A methionine, flanked by leucine and proline and with glutamines nearby, marks this site on the GreA/GreB family elongation factor of Staphylococcus epidermidis.

Target sequence: TNPLIIEDNPHNNLLQIRKTLTFIQLPAHQQQTYQILPSPQPHPFKPKISNQSPMPKPLIPKPLNHQLRVPLPNRAQMNVKIVQIK

Starting minibinder, 91 residues: GPKPEINESNVLLALADALALVKDDGDPAIIPINLAAGVPPATARFKRRDGKLRVTIEYKGKTKTADLDLDDPDKYEEFFATVRDLVEEAD

Structure prediction before any mutation:
């Protein structure tokens, strides 16, 4: 089946600090949501991530539907697509 | 039981975040691990002291603790194995 097609978000909204990012990982399509903060306080039910974390850092200030390969430690990588910015 | 295919990238991201956030003798970091679609996240608590990172992972009421040597290139694999073992024990 096809991955998400995001057609109902007309805002040309750019990912920025303090916004809430929803992204999918390709090809696994696992979806995750984080609020991006400079010094996040941990919360088990409202996930937060630092704006300096290797995942959101290269996505700022990218728009909805932007896709990027994020390097991770141990020669791993994460293919990320922005599907919602709030 | 069925083992969800644990998203290794999310596990590695959690450790990478911990390394960026946790300072020697600083406050612990609590970082969620999104294990798989449709599965509740695990919670990992990281404390750093003396070149080691102590991690306590909680999932479905069970916990597992590992001490990761920051100079050990196998620390990522050890962390992933700790997460996997806990998920298997909890299910």
């Amino acid at each position: 089946t096809n991955p998400l097609i995001i057609e109902d978000n007309p805002h040309n909204n750019l990912l920025q600090i303090r916004k809430t990012l929803t992204f999918i990982q390709l090809p696994a399509h696992q979806q995750q949501t984080y609020q991006i903060l400079p010094s996040p306080q941990p919360h088990p039910f409202k996930p937060k991530i630092s704006n300096q974390s290797p995942m959101p850092k290269p996505l700022i200030p990218k728009p909805l539907n932007h896709q990027l390969r994020v390097p991770l430690p141990n020669r791993a990588q994460m293919n990320v697509k922005i599907v919602q910015i709030k | 039981g069925p083992k969800p295919e644990i998203n290794e990238s999310n596990v590695l991201l959690a450790l990478a975040d911990a390394l960026a956030l946790v300072k020697d003798d600083g406050d612990p970091a609590i970082i969620p691990i999104n294990l798989a679609a449709g599965v509740p996240p695990a919670t990992a608590r990281f404390k750093r002291r003396d070149g080691k990172l102590r991690v306590t992972i909680e999932y479905k009421g069970k916990t597992k603790t590992a001490d990761l040597d920051l100079d050990d290139p196998d620390k990522y694999e050890e962390f992933f194995a700790t997460v996997r073992d806990l998920v298997e024990e909890a299910d």

All structures and outcomes here are computed, and none is confirmed by experiment. Each variant makes swaps in the baseline, the best binder so far.

## Variant 1

Q: Binder Leu13 rests against target Pro54, Met55, Leu72 and Met78, while Leu35 has no steady partner. Does predicted binding go down after L13K+L35Y?

A: Yes, sharply. No reliable bound arrangement emerges. Burying a charged lysine among nonpolar side chains is the likely cost, though the swaps are not separated.

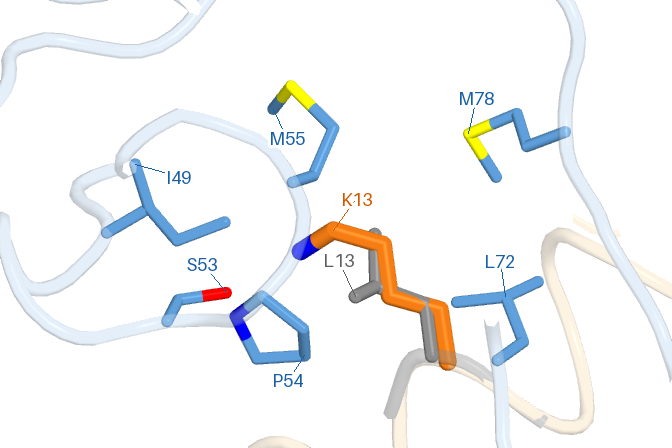
L13K overlaid on the baseline pose, with the old side chain gray, the new one orange, and target residues including Met55, Leu72 and Met78 blue. Each close-up shows one of several predicted models, with close polar atoms joined by dashes; some don't hold up in repeat predictions, and the text doesn't count them.

## Variant 2

Q: Binder Leu13 occupies that nonpolar patch, and loop residue Ala36 grazes target Gln30. Does L13P+A36V bring stronger predicted binding?

A: No, it weakens greatly, and the binder's placement becomes uncertain. Proline lacks a backbone NH and may distort the first helix, which carries position 13.

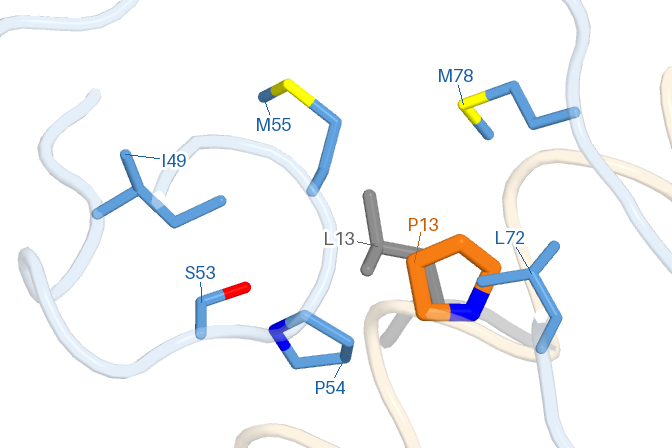
L13P overlaid on the baseline pose, near target Pro54, Met55 and Leu72.

## Variant 3

Q: Binder Asp17 hydrogen-bonds to target Ser53, while Pro32 and Ala36 brush target Pro47 and Gln30. What happens with D17Y+P32S+L35Y+A36T?

A: Predicted binding decreases steeply, leaving no dependable contacts. A bulky tyrosine may not fit where aspartate does, but any of the four swaps could contribute.

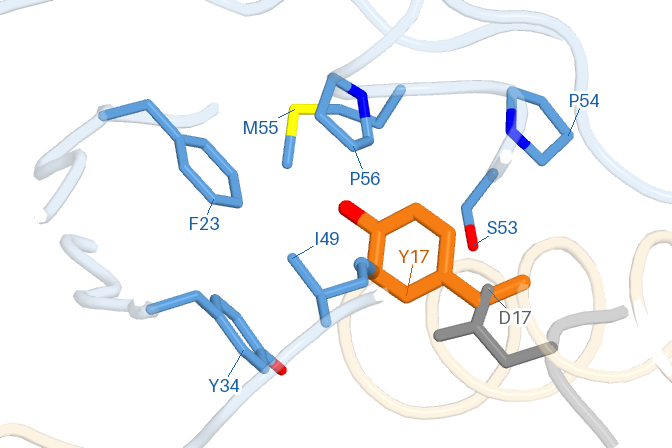
D17Y near target Ile49, Ser53 and Pro54.

## Variant 4

Q: Ile30, on the binder's first strand, leans on target Pro42, and Ala36 skims target Gln30. Does I30V+A36L favour or disfavour binding?

A: Neither, by prediction, so the baseline stays. Val30 still reaches Pro42, and Leu36 finds no lasting partner. Binder Leu12 gains target Leu72 as Leu13 loses target Pro54, possibly an even trade.

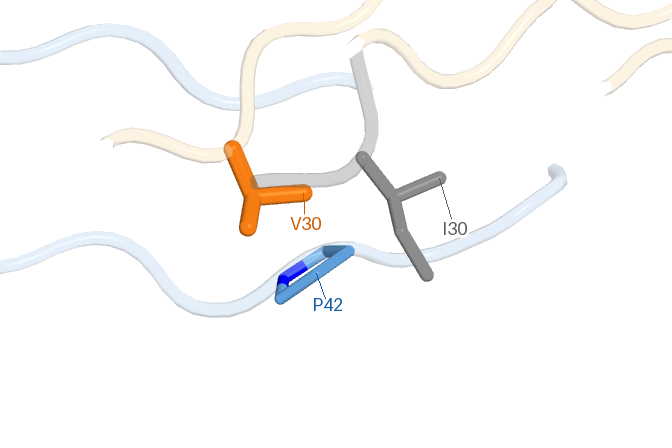
I30V beside target Pro42.

## Variant 5

Q: Binder Leu13 meets the nonpolar patch, and Leu35 sits idle in a loop. Would L13F+L35F be expected to raise or lower binding?

A: Lower it, by a wide margin. The complex is poorly defined. Phenylalanine is suitably nonpolar, but its ring may be too large for position 13.

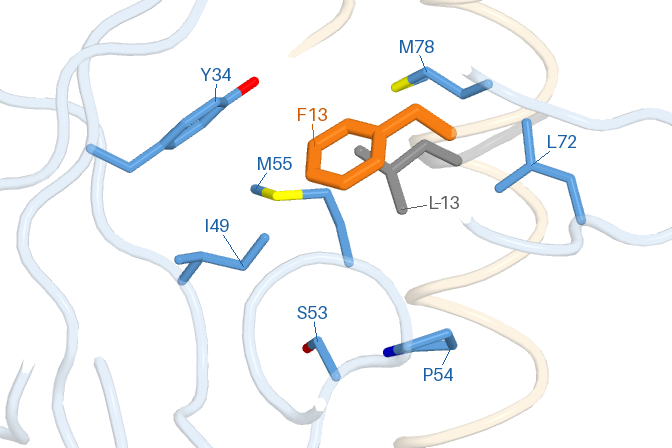
L13F among target Tyr34, Met55, Leu72 and Met78.

## Variant 6

Q: Binder Ser9, a helical turn from Leu13, lightly touches target Gln25, Leu72, Gln77 and Met78. How does S9N+L13F alter recognition?

A: Modelled recognition worsens greatly, with no trustworthy placement. Suspicion falls on Phe13, which the previous variant shares.

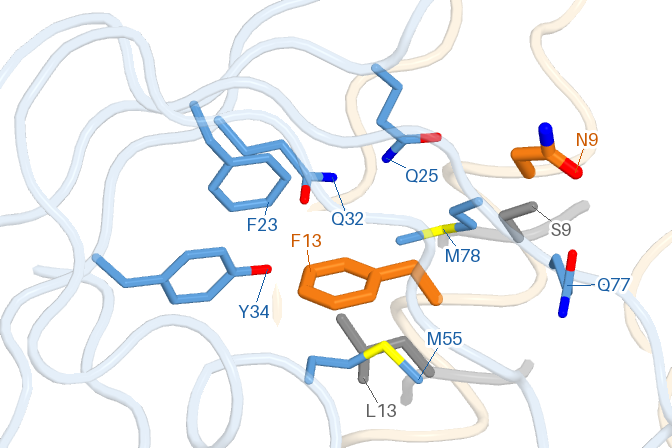
S9N+L13F near target Gln25, Tyr34 and Met78.

## Variant 7

Q: Along the helix from Leu13, binder Leu21 just reaches target Ser50. Does predicted binding drop after L13F+L21Y?

A: Yes, though less severely, and the arrangement is again uncertain. Phe13 now loses with three different companions, which suggests crowding without isolating it.

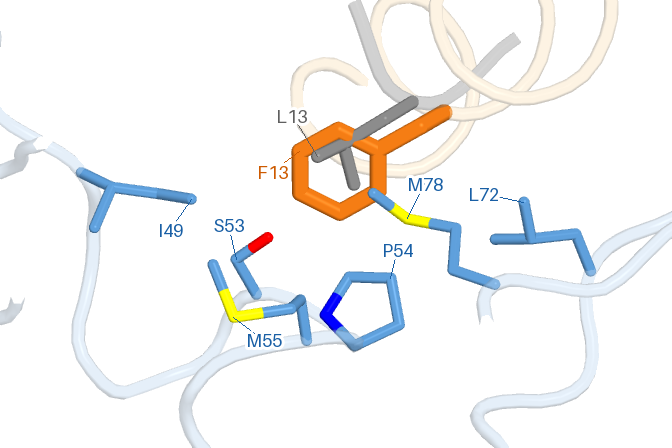
L13F near target Ile49, Met55 and Leu72.

## Variant 8

Q: Binder Ala37 grazes target Gln30, and Tyr76, on the second helix, lies against target Pro73 and Asn74. Does A37P+Y76F strengthen binding?

A: No, predicted binding about matches the baseline, which stays. Pro37 settles against Gln30 and Phe76 keeps both partners, while binder Leu13 loses target Pro54. The tyrosine hydroxyl appears dispensable.

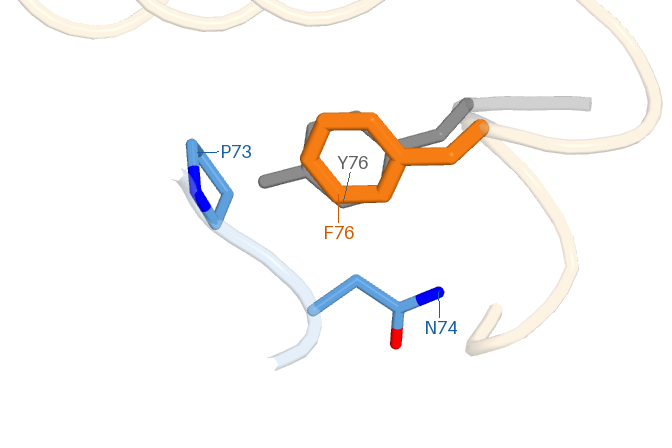
Y76F beside target Pro73 and Asn74.

## Variant 9

Q: On the binder's first helix, Leu15 has no steady partner and Asp17 hydrogen-bonds to target Ser53. What happens with L15I+D17N?

A: Predicted binding increases, and this becomes the baseline. Ile15 reaches target Pro73. Asn17 hydrogen-bonds to the backbone of target Lys48 and touches Ile49. Binder Leu12 gains target Leu72 and Pro73, while Leu13 exchanges target Pro54 for Tyr34. Unlike aspartate, asparagine can donate a side-chain hydrogen bond, which may help, as may the added packing.

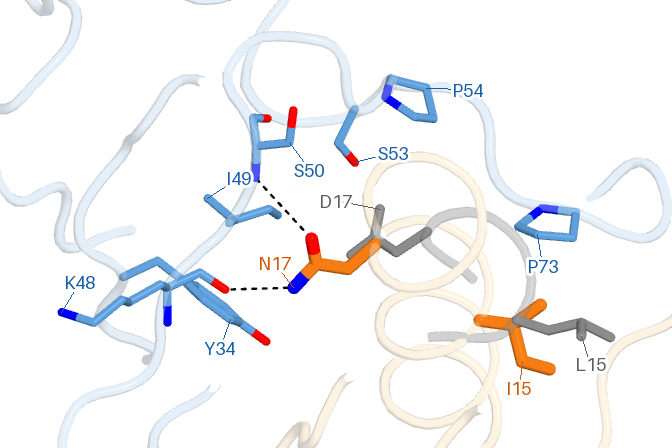
L15I+D17N with target Lys48, Ile49 and Pro73.

## Variant 10

Q: Binder Ser9 brushes target Gln25, Leu72 and Gln77, and Leu13 now contacts target Tyr34, Met55, Leu72 and Met78. Does S9N+L13V favour or disfavour binding?

A: It favours predicted binding, and both swaps carry forward. Val13 keeps Tyr34 and Met78, while Asn9 covers Leu72 and Met78. Binder Asn10 loses hydrogen bonds to target Gln30 and Gln32. The new pair may share the patch more comfortably, although neither swap is tested alone.

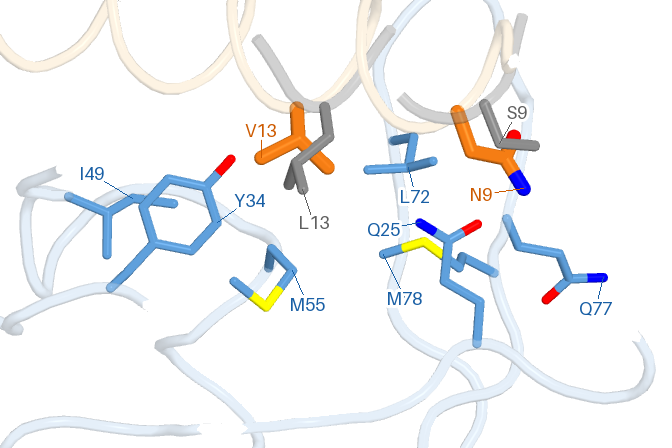
S9N+L13V with target Tyr34, Leu72 and Met78.

## Variant 11

Q: Binder Asn10 hydrogen-bonds to target Gln25, and Leu12 contacts target Leu72 and Pro73. The binder's own Pro73 skims target Asn74, and its Pro28 has no steady partner. Would N10G+L12F+P28M+P73A raise or lower binding?

A: The prediction is far lower, with no settled complex. Glycine removes the bonding amide and may loosen the helix, while Phe12 may crowd its neighbours.

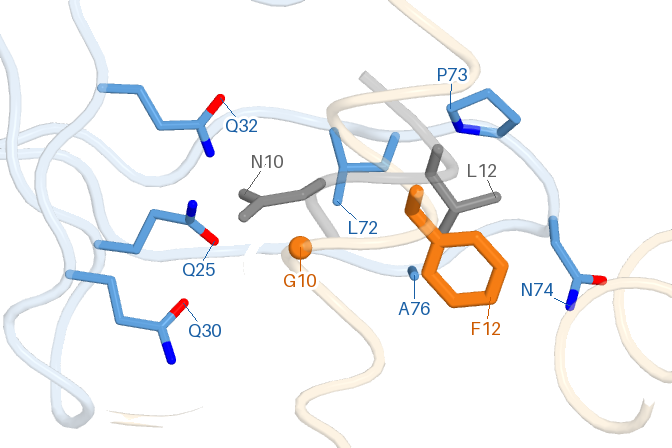
N10G+L12F near target Gln25, Leu72 and Pro73.

## Variant 12

Q: Binder Ile30 now only grazes target Pro42, and Ile31, Val39 and Thr43 make no lasting target contact. How does I30T+I31M+V39L+T43V alter recognition?

A: Modelled recognition improves, and all four swaps join the baseline. Thr30 rests on target Pro44, which Met31 brushes, while Leu39 and Val43 stay off the interface. The strand may sit better, but these modest contact changes do not fully explain the gain.

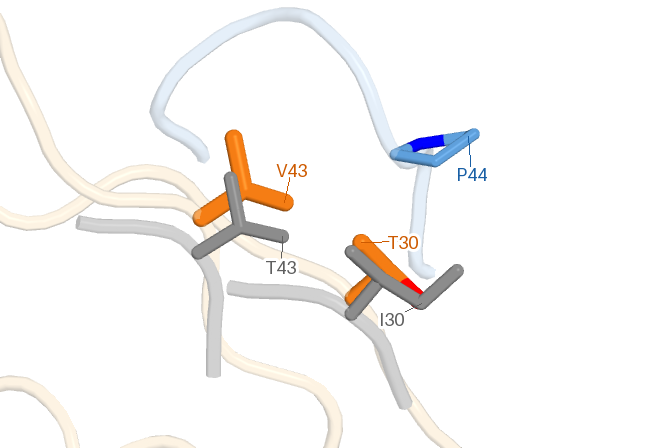
I30T+T43V with target Pro44.

## Variant 13

Q: Binder Asn9 meets target Leu72 and Met78, Asn10 meets Gln25 and Gln32, Thr30 meets Pro44, and Tyr76 meets Pro73 and Asn74. Does predicted binding fall after N9K+N10Q+T30F+Y76L?

A: Yes, heavily, and no contacts can be trusted. Three interface side chains grow while the fourth loses its ring, plausibly spoiling the fit in several places.

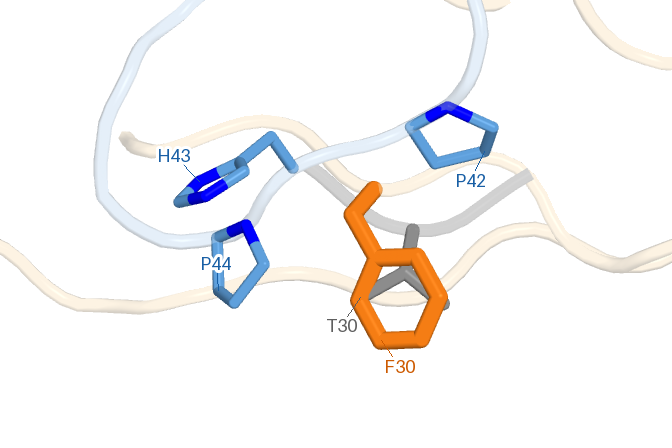
T30F near target Pro42, His43 and Pro44.

## Variant 14

Q: Binder Leu70 lacks a steady partner, and binder Pro73 just reaches target Asn74. Does L70T+P73H bring stronger binding?

A: No, predicted binding is about level, and neither swap is kept. His73 touches and hydrogen-bonds to Asn74, while Thr70 stays unengaged. The new bond may merely replace one made with water.

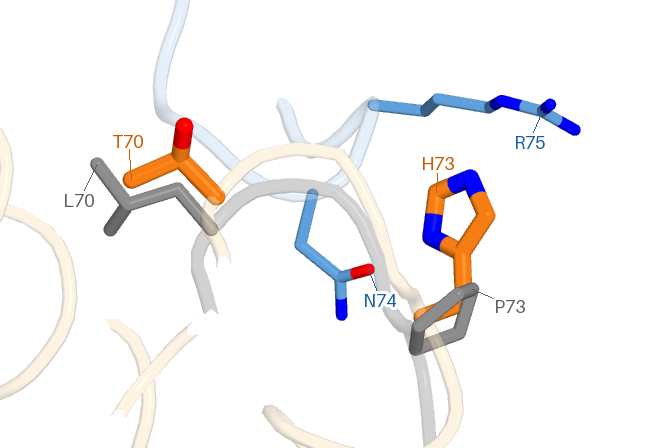
L70T+P73H with target Asn74 and Arg75.

## Variant 15

Q: Binder Asn10 and Asn34 hydrogen-bond to target Gln25 and Gln32 respectively. Binder Ala16 nestles against target Pro54 and Pro73, and Tyr76 against Pro73 and Asn74. What happens with N10S+A16R+N34W+Y76L?

A: Predicted binding decreases greatly, without a credible placement. Arginine probably overfills the space by the prolines, and losing both amides may add to the cost.

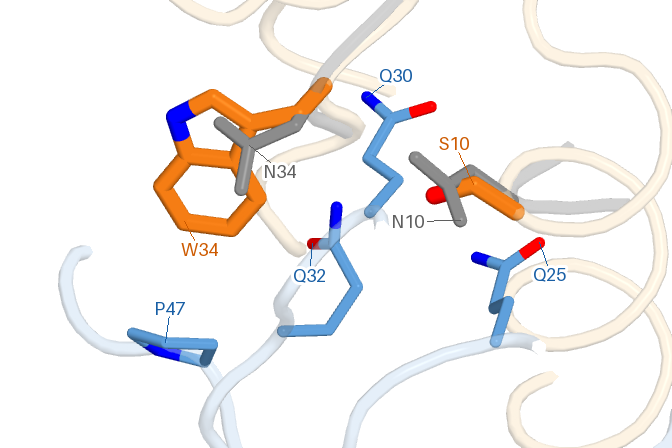
N10S+N34W overlaid on the baseline pose, near target Gln25, Gln30 and Gln32.

## Variant 16

Q: Binder Asn7 hydrogen-bonds to target Gln25 and Gln30, and Val13 contacts target Tyr34, Met55 and Met78. Binder Thr30 and Tyr76 rest on target Pro44 and Pro73. Would N7Y+V13A+T30V+Y76Q be expected to raise or lower binding?

A: Lower it substantially, leaving the complex unresolved. Lost hydrogen bonds, an underfilled patch and the missing ring at 76 could all matter. Val30, tolerated in variant 4, is a weaker suspect.

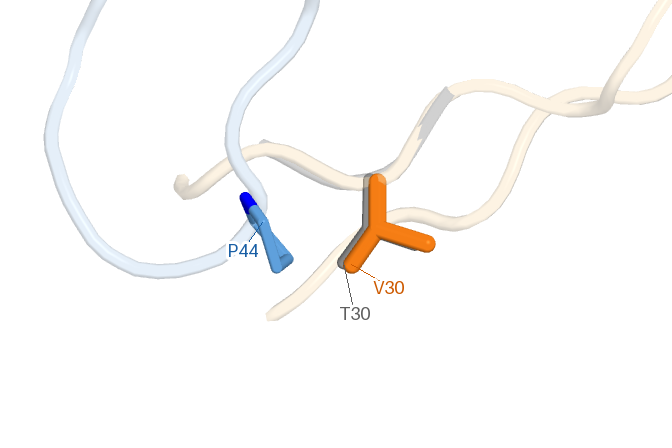
T30V overlaid on the baseline pose, beside target Pro44.

## The resulting design

The best design is variant 12, carrying S9N+L13V+L15I+D17N+I30T+I31M+V39L+T43V. Its interface is confidently modelled, and its predicted binding is far better than the starting binder's.

Final sequence: GPKPEINENNVLVAIANALALVKDDGDPATMPINLAAGLPPAVARFKRRDGKLRVTIEYKGKTKTADLDLDDPDKYEEFFATVRDLVEEAD

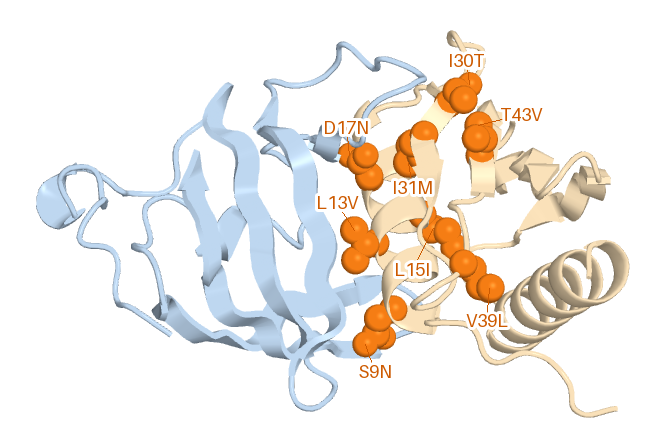
The final complex, with the target pale blue, the binder pale orange and side chains that differ from the start as orange spheres.

The predictions favour a first helix that lays compact side chains across the target's nonpolar patch. Binder Asn9 and Val13 share target Met78, while Leu12, Ile15 and Ala16 gather around target Pro73, joined by an aromatic ring at binder position 76. Neutral amides suit the edges: binder Asn7, Asn10 and Asn34 bond to the target's glutamines, and Asn17 to the backbone of target Lys48 and Ser50. A small branched residue at binder position 30 suits the target's proline-rich loop.

Since swaps always come in groups, the cautions are inferences. The predictions argue against charge, proline or an aromatic ring at binder position 13, against bulky residues at 16, 17 and 30, and against giving up the asparagines that face the glutamines.